# Designing a minibinder for a LysR family transcriptional regulator

The target is a LysR family transcriptional regulator from Hyphomicrobiales.

Target sequence: MIEPGARSRRRVVVDAARVVTFMGPELAVYGTPNMLFDVEMSCRDLLKESLGSDQDSVGVKVELTHSGAAVIGMGITIDVEVVAVQERTVTFSAAVLAGSSEIGKVIHQRAIVSTDRLKAKILRMLDELASSSVSEAP

Starting binder, 68 residues: MNEAIEEELLELEEMFRRLFPGYKIEVERDSDDPNTYTLTLTSDDDDDDFPKYTVRIRFDWFAADDDS

Co-folded model of the target and the binder:
């Protein structure tokens, strides 16, 4: 069982796959979607270390403040800590740093789910899309 | 709405459409803080074990641009 105080640290480098470019390619910066995804995966992966192969987790809640920019080539550190554990949910606090500057702060909650139920749900979604797209396929 | 924030929200919505096909995505600006937005992702599947996903984002580094 995962416990409050469990921690992980992940480092990524900002590259062309982790930026938004609405100000032009020479002003590309680490995007809010990329920050959210990186933090969510860091939290999910930490929790998964304590789960069996028949369990995974899904996101329930995020509170994210994006407070600074980072450009291509900068190193990003994501520090995650578990701050609360309930029967089926885990709450994380995360800090996102570019060098020594905090550029993001996240509170994230994940619900523990059966891998089988998650797979079944995904398969139903894919089956429904295939059924509704029959009239649009060439 | 700040143009930079609009573009970040569009990128977020696009990401969520890819990750959550078939989900309803609602976006709401916070009534007290114009730089804060809530995205709510809801499945139309009545499976009780899958909660909705609520994502609240405050865009704080763009505040300096709002002063200009």
């Amino acid at each position: 069982m995962i416990e409050p105080g469990a921690r992980s640290r992940r480092r990524v480098v900002v590259d062309a796959a982790r930026v938004v470019t609405f100000m032009g390619p020479e002003l590309a910066v680490y995007g809010t979607p990329n920050m959210l995804f990186d933090v969510e995966m860091s939290c999910r992966d930490l929790l998964k270390e304590s789960l069996g192969s028949d369990q995974d987790s899904v996101g329930v809640k995020v509170e994210l403040t994006h407070s600074g920019a980072a450009v291509i080539g900068m190193g990003i550190t994501i520090d995650v800590e578990v701050v609360a554990v309930q029967e089926r949910t885990v709450t994380f606090s995360a800090a996102v740093l570019a060098g020594s500057s905090e550029i993001g702060k996240v509170i994230h909650q994940r619900a523990i789910v059966s891998t089988d139920r998650l797979k079944a749900k995904i398969l139903r979604m894919l089956d429904e899309l295939a059924s509704s797209s029959v009239s649009e396929a060439p | 709405m700040n143009e930079a924030i609009e573009e970040e929200l569009l990128e977020l919505e696009e990401m969520f459409r890819r990750l959550f096909p078939g989900y309803k995505i609602e976006v709401e600006r916070d009534s007290d803080d114009p730089n804060t937005y809530t995205l709510t992702l809801t499945s139309d599947d009545d499976d009780d074990d899958f909660p909705k996903y609520t994502v609240r984002i405050r865009f704080d580094w763009f505040a300096a641009d709002d002063d200009s």

All structures here are predicted, and every binding outcome is computed from them rather than measured.

## Variant 1

Problem: How does the starting binder respond to p.Ala4Pro in helix 1, with p.Tyr53Leu, p.Arg56Tyr and p.Phe59Glu in strand 3?

Solution: It becomes far less likely to bind, by the model, and the mutations are dropped. Tyr53 hydrogen-bonds to target Glu40 and rests against Gly59 through Val62 and His108; leucine keeps only Gly59 and Val60. Pro4 loses target Phe22. New contacts from Tyr56 and Glu59 apparently cannot compensate.

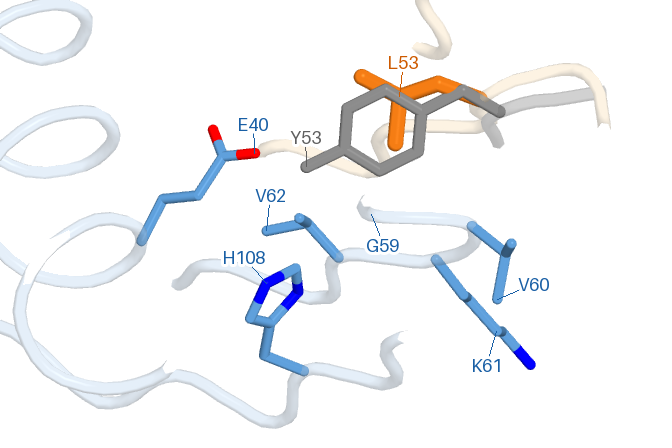
Close-up of p.Tyr53Leu near target Glu40, Val60 and His108, with the old side chain gray, the new one orange and target residues blue. The close-ups each come from a single predicted structure, whose polar contacts are dashed; the text follows the consensus of the predictions, so the two can differ.

## Variant 2

Problem: What follows from the loop mutations p.Pro21Tyr and p.Phe50Trp, plus p.Tyr53Gln and p.Ile57Met?

Solution: Binding is far less likely, by the model. The originals touch target residues including Met125, Leu118, Glu40 and Leu64, respectively. The variant cannot be placed reliably, so contacts cannot explain the decline.

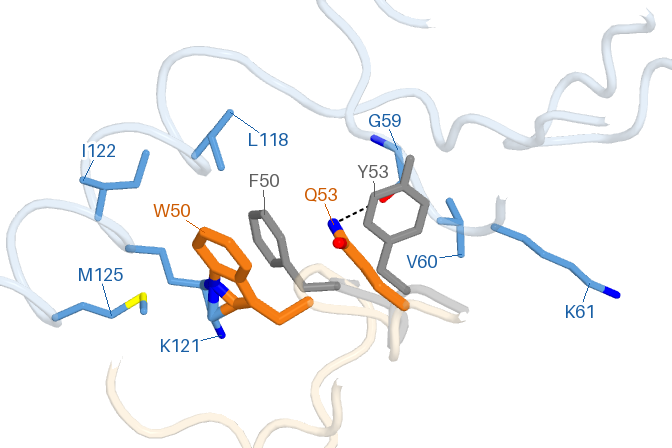
The mutations p.Tyr53Gln and p.Phe50Trp with target Val60, Leu118 and Lys121.

## Variant 3

Problem: What do p.Ala4Thr, p.Phe16Trp, p.Tyr23Phe and p.Val55Leu do together?

Solution: The model makes this variant far less likely to bind. Leu55 adds target Leu36 to its Val62 contact, but Trp16 now only grazes Leu36, and Phe23 loses target Lys121. The larger side chains may crowd each other around Leu36.

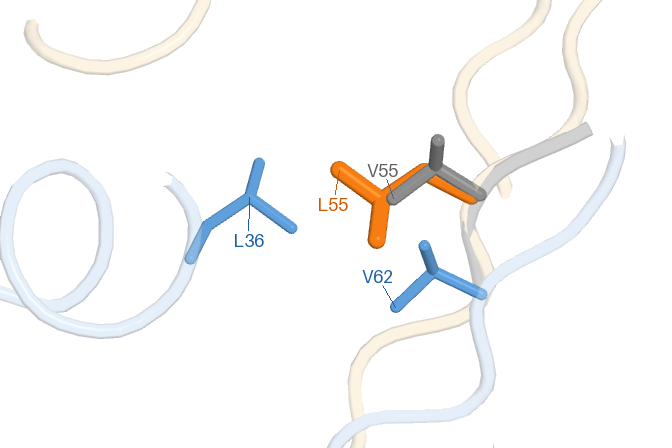
The mutation p.Val55Leu beside target Leu36 and Val62.

## Variant 4

Problem: How does the binder fare with four acidic replacements, p.Glu8Asp, p.Glu11Asp, p.Phe20Glu and p.Arg58Glu?

Solution: It is far less likely to bind, by the model. Glu8 touches target Val20 and Phe22 and hydrogen-bonds to both the side chain and backbone of Thr32. Aspartate, one carbon shorter, keeps Thr32 but loses the backbone bond and both hydrophobic neighbours. Reach may matter, though the other mutations could contribute.

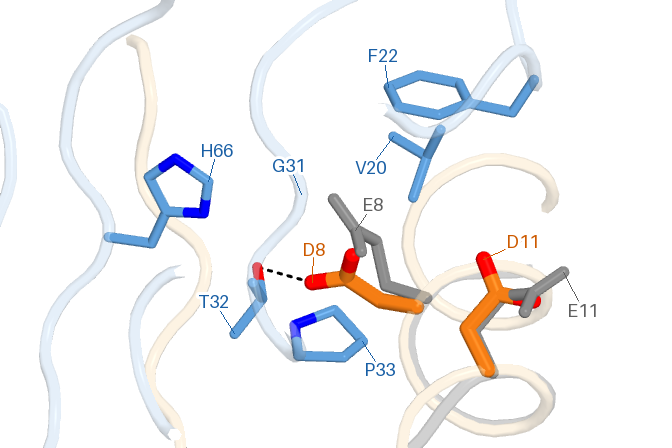
The mutations p.Glu8Asp and p.Glu11Asp near target Val20, Phe22, Thr32 and Pro33.

## Variant 5

Problem: What is the effect of p.Asp45Glu and p.Phe50Met, in the loop before strand 3?

Solution: The variant is about as likely to bind, by the model, and is not kept. Glu45 retains the salt bridge to target Arg124 but loses the one to Lys121. Met50 trades target Arg117 and Leu118 for Met125. Preserving an acid and a hydrophobic side chain may suffice here.

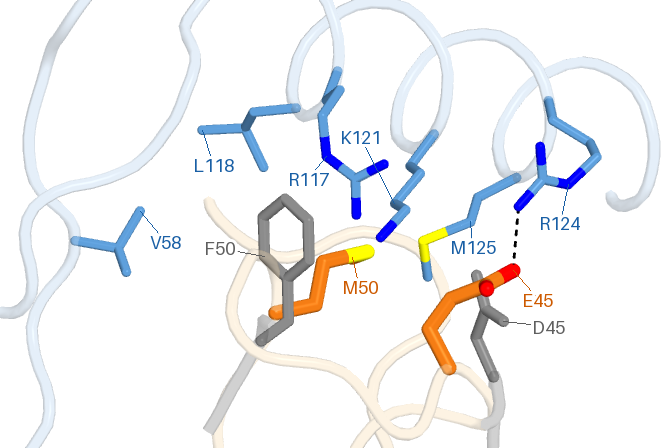
The mutations p.Phe50Met and p.Asp45Glu near target Lys121, Arg124 and Met125.

## Variant 6

Problem: What happens with p.Leu12Tyr, p.Asp45Lys, p.Tyr53Phe and p.Phe59Tyr?

Solution: By the model, binding becomes far less likely. No dependable arrangement emerges, so explanations are tentative. Phe53 lacks the hydroxyl that bonds to target Glu40, and Lys45 puts positive charge where aspartate pairs with target Lys121 and Arg124.

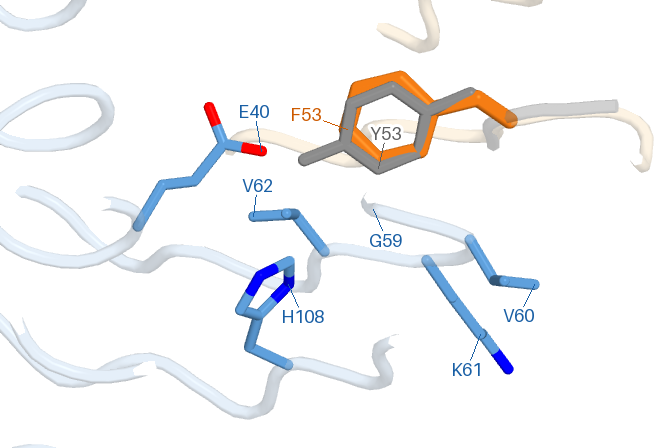
The mutation p.Tyr53Phe with target Glu40, Val62 and His108.

## Variant 7

Problem: How does p.Met15Ile in helix 1 combine with p.Tyr53Trp?

Solution: The pair leaves the binder far less likely to bind, by the model. Ile15 still meets target Pro33. Trp53 lies against target Glu40 without the hydrogen bond, and loses Lys61 and His108, suggesting that an aromatic ring alone is not enough.

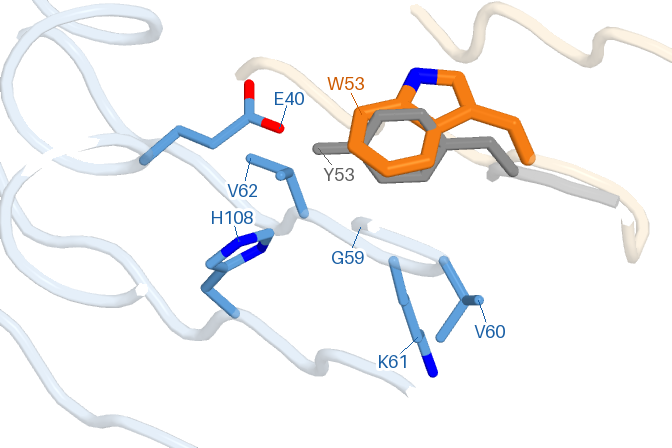
The mutation p.Tyr53Trp among target Glu40, Lys61 and His108.

## Variant 8

Problem: What comes of p.Leu12Trp in helix 1 and p.Ser43Asp in a loop?

Solution: This variant is far less likely to bind, by the model. Asp43 turns a hydrogen bond with target Lys121 into a salt bridge, and Trp12 adds target Thr32 to its Pro33 contact. However, binder Glu8 loses target Val20 and its bond to the Thr32 backbone, perhaps displaced by the bulky indole.

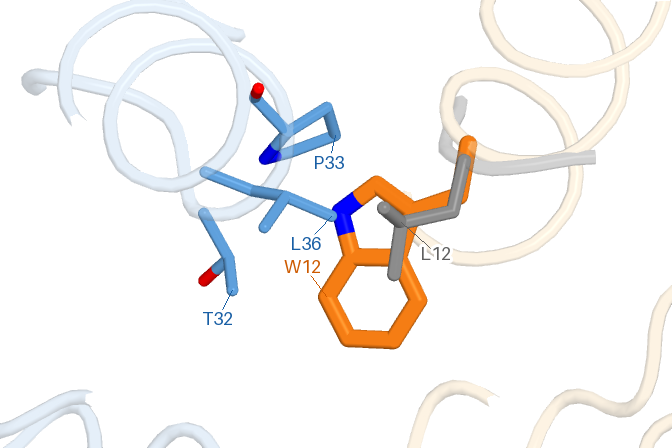
The mutation p.Leu12Trp beside target Thr32, Pro33 and Leu36.

## Variant 9

Problem: What do p.Glu7Lys in helix 1 and p.Lys52Met in strand 3 change?

Solution: The modelled likelihood of binding holds steady, and neither is adopted. Lys7 leans on target Phe22 as glutamate does, suggesting that the contact is indifferent to charge. Binder position 52 only brushes the target either way.

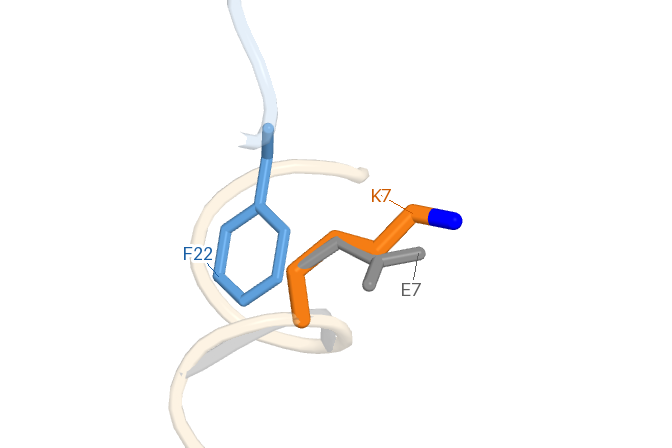
The mutation p.Glu7Lys next to target Phe22.

## Variant 10

Problem: How do the shorter side chains of p.Glu7Asn and p.Arg58Thr perform?

Solution: Binding is about equally likely, by the model, so the starting binder stays. Asn7 keeps target Phe22. Thr58 keeps target Thr65 and the hydrogen bonds to Leu64 and His66, which run between backbones and need no arginine.

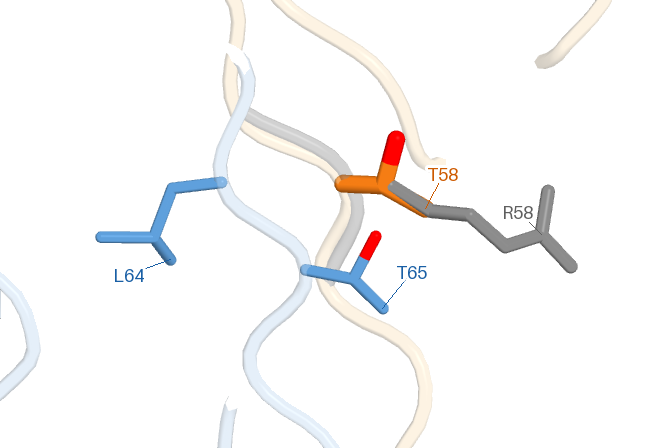
The mutation p.Arg58Thr alongside target Leu64 and Thr65.

## Variant 11

Problem: What results from p.Met15Gly and, just beyond helix 1, p.Phe20Tyr?

Solution: The variant is roughly as likely to bind, by the model, and is set aside. Gly15 gives up target Pro33. Tyr20, replacing a barely engaged phenylalanine, hydrogen-bonds to target Glu40 and the Gly59 backbone. Gain and loss may cancel.

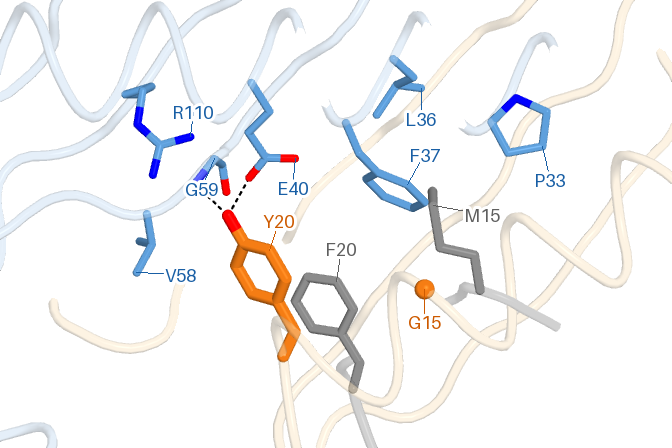
The mutations p.Phe20Tyr and p.Met15Gly near target Pro33, Glu40 and Gly59.

## Variant 12

Problem: How does the binder take p.Phe50Trp, p.Pro51His, p.Val55Phe and p.Arg58Tyr?

Solution: It is far less likely to bind, by the model. Trp50 gains target Val58 and Val113 but leaves Arg117, while His51 loses target Val60. Phe55 reaches target Leu36, and binder Ile57 parts from target Thr32. Added bulk may disturb how strand 3 sits.

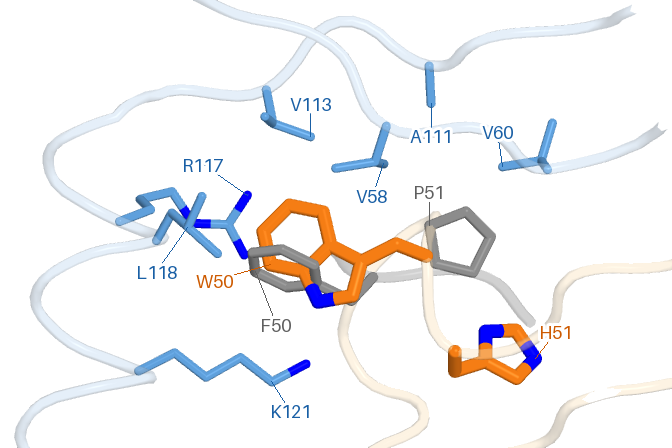
The mutations p.Phe50Trp and p.Pro51His near target Val58, Val60 and Val113.

## Variant 13

Problem: Where do p.Glu8Lys, p.Tyr23Trp, p.Asp49Asn and p.Val55Ile lead?

Solution: Together they make binding far less likely, by the model. Lys8 loses the hydrogen bonds to target Thr32, and helix 1 shifts its contacts. Neutral Asn49 forfeits salt bridges to target Arg88 and Arg117, and Trp23 disengages. With several anchors gone, no single mutation can be blamed.

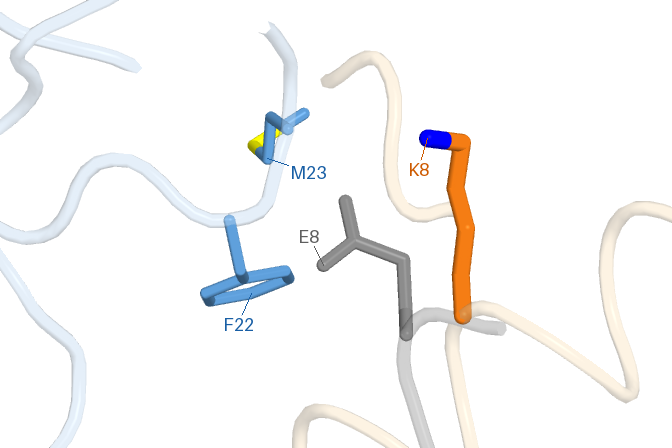
The mutation p.Glu8Lys near target Phe22 and Met23, with the old binder laid onto the new pose.

## Variant 14

Problem: What is the effect of p.Trp61Ile and p.Phe62Tyr, in the loop after strand 3?

Solution: The variant is more likely to bind, by the model, and becomes the best design so far. Ile61 gives up target Val29 but keeps His66 through Ala69, including the backbone bond to His66. Tyr62 settles against target Phe22, where phenylalanine has no lasting contact. The smaller residue may make room for its neighbour, but neither is tested alone.

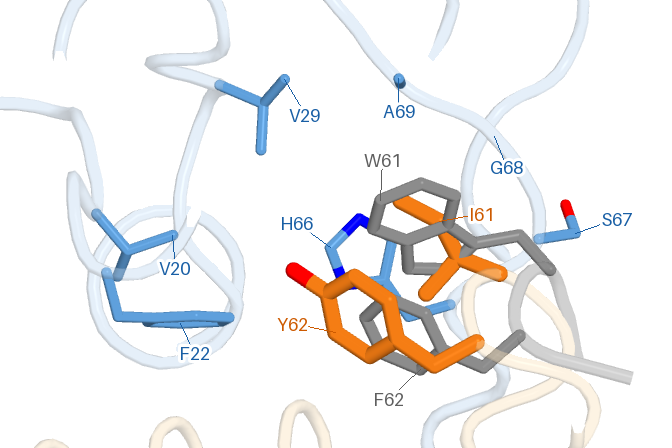
The mutations p.Trp61Ile and p.Phe62Tyr near target Phe22, Val29 and His66.

## Variant 15

Problem: How do p.Leu19Gln and p.Lys52Val affect the best design so far?

Solution: They leave it about as likely to bind, by the model, and are not retained. Gln19 touches target Phe37 as leucine does, so this helix end seems to accept a polar group. Val52 remains marginal.

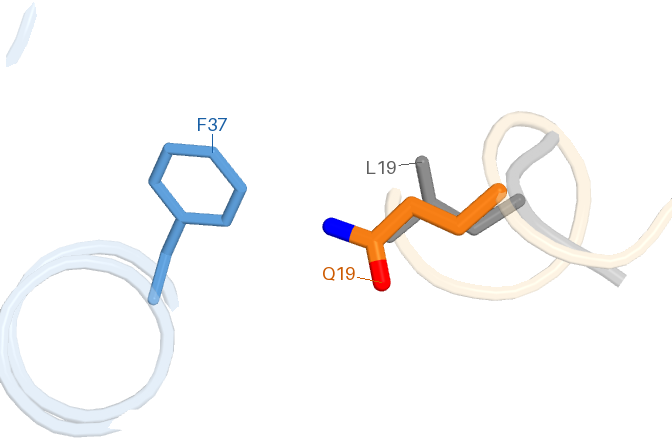
The mutation p.Leu19Gln beside target Phe37.

## Variant 16

Problem: What happens when p.Glu7Gln accompanies p.Arg56Glu?

Solution: By the model, binding is about as likely as before, so variant 14 stays. Gln7 keeps target Phe22. Glu56 brings like charge near target Glu63 but preserves the backbone bonds to Val62 and Leu64, which may matter more.

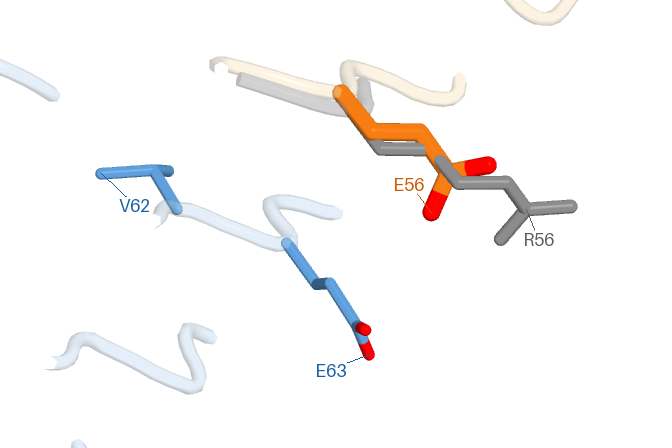
The mutation p.Arg56Glu near target Val62 and Glu63.

## Variant 17

Problem: What do two loop methionines, p.Tyr23Met and p.Tyr62Met, do?

Solution: Binding becomes less likely, by the model. In the best design so far, Tyr23 hydrogen-bonds to target Lys121 and Tyr62 rests on target Phe22. Neither flexible methionine holds a contact, and either loss could be responsible.

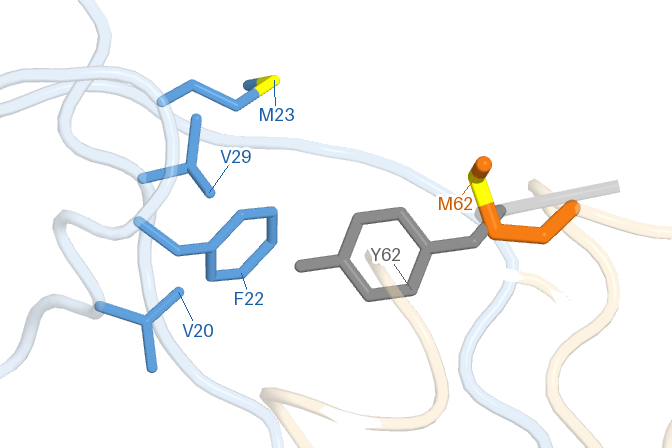
The mutation p.Tyr62Met near target Val20, Phe22 and Met23.

## Variant 18

Problem: How does p.Glu7Lys fare alongside p.Tyr53Glu?

Solution: This variant is less likely to bind, by the model. Glu53 faces target Glu40 with like charge instead of a hydrogen bond, and packs only against Gly59 and Val60. Because Lys7 is tolerated in variant 9, Glu53 is the likelier cause.

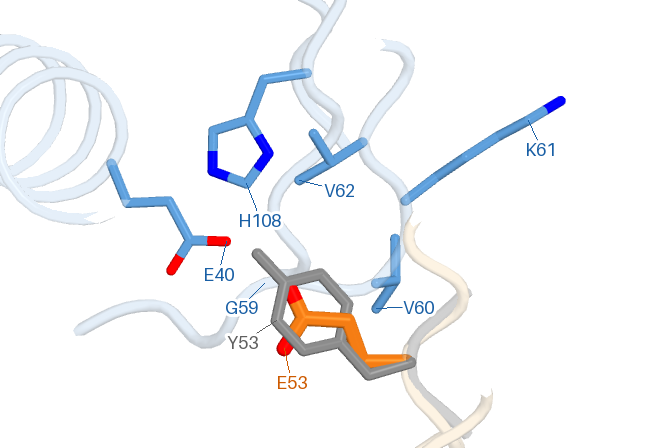
The mutation p.Tyr53Glu with target Glu40, Gly59 and Val60.

## Variant 19

Problem: What follows from p.Ala4Tyr and p.Leu19Gln in helix 1, with p.Asp46Pro and p.Asp65Phe in loops?

Solution: The binder is more likely to bind, by the model, and all four are carried forward. Tyr4 covers target Met23 as well as Phe22, and Phe65 grazes Met23. Gln19 keeps target Phe37, Pro46 has no stable contact, and binder Phe50 moves from target Arg117 and Lys121 to Ala111. Fuller cover of the Phe22 and Met23 patch is a plausible, though unisolated, explanation.

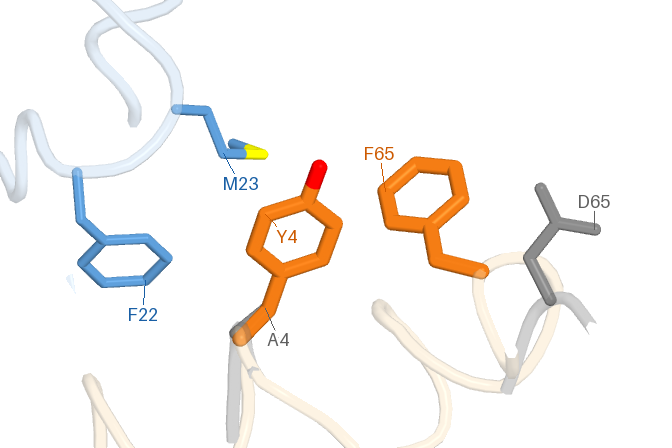
The mutations p.Ala4Tyr and p.Asp65Phe near target Phe22 and Met23.

## The final design and what the predictions favor

Variant 19, which includes the mutations of variant 14, is the best overall. It is more likely to bind than the starting binder, by the model, and its interface is predicted confidently.

Final binder: MNEYIEEELLELEEMFRRQFPGYKIEVERDSDDPNTYTLTLTSDDPDDDFPKYTVRIRFDIYAAFDDS

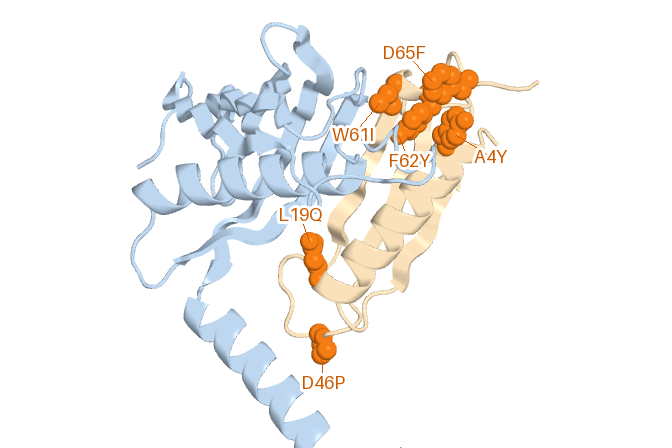
The final complex, with the target pale blue, the binder pale orange and side chains that differ from the start as orange spheres.

The predictions favor a binder strand, positions 54 to 61, paired through its backbone with target Val60, Val62, Leu64 and His66. They favor tyrosine at binder position 53, combining broad packing with a hydrogen bond to target Glu40, and glutamate at 8, long enough to reach the target Thr32 backbone. Binder Leu12, Phe16, Val55 and Ile57 supply hydrophobic contacts around target Thr32, Pro33, Leu36, Val62 and Leu64.

At the edges, the predictions favor acids at binder positions 45 and 47 to 49, facing target Arg88, Arg117, Lys121 and Arg124, and tyrosines at 4 and 62 against target Phe22, with isoleucine at 61. Binder positions 7, 19 and 52 appear permissive.

Since mutations always come in groups, the cautions are inferences. The predictions argue against replacing binder Tyr53 or Glu8, enlarging Leu12 or Val55, putting tryptophan at 50, or removing the negative charge at 45 or 49.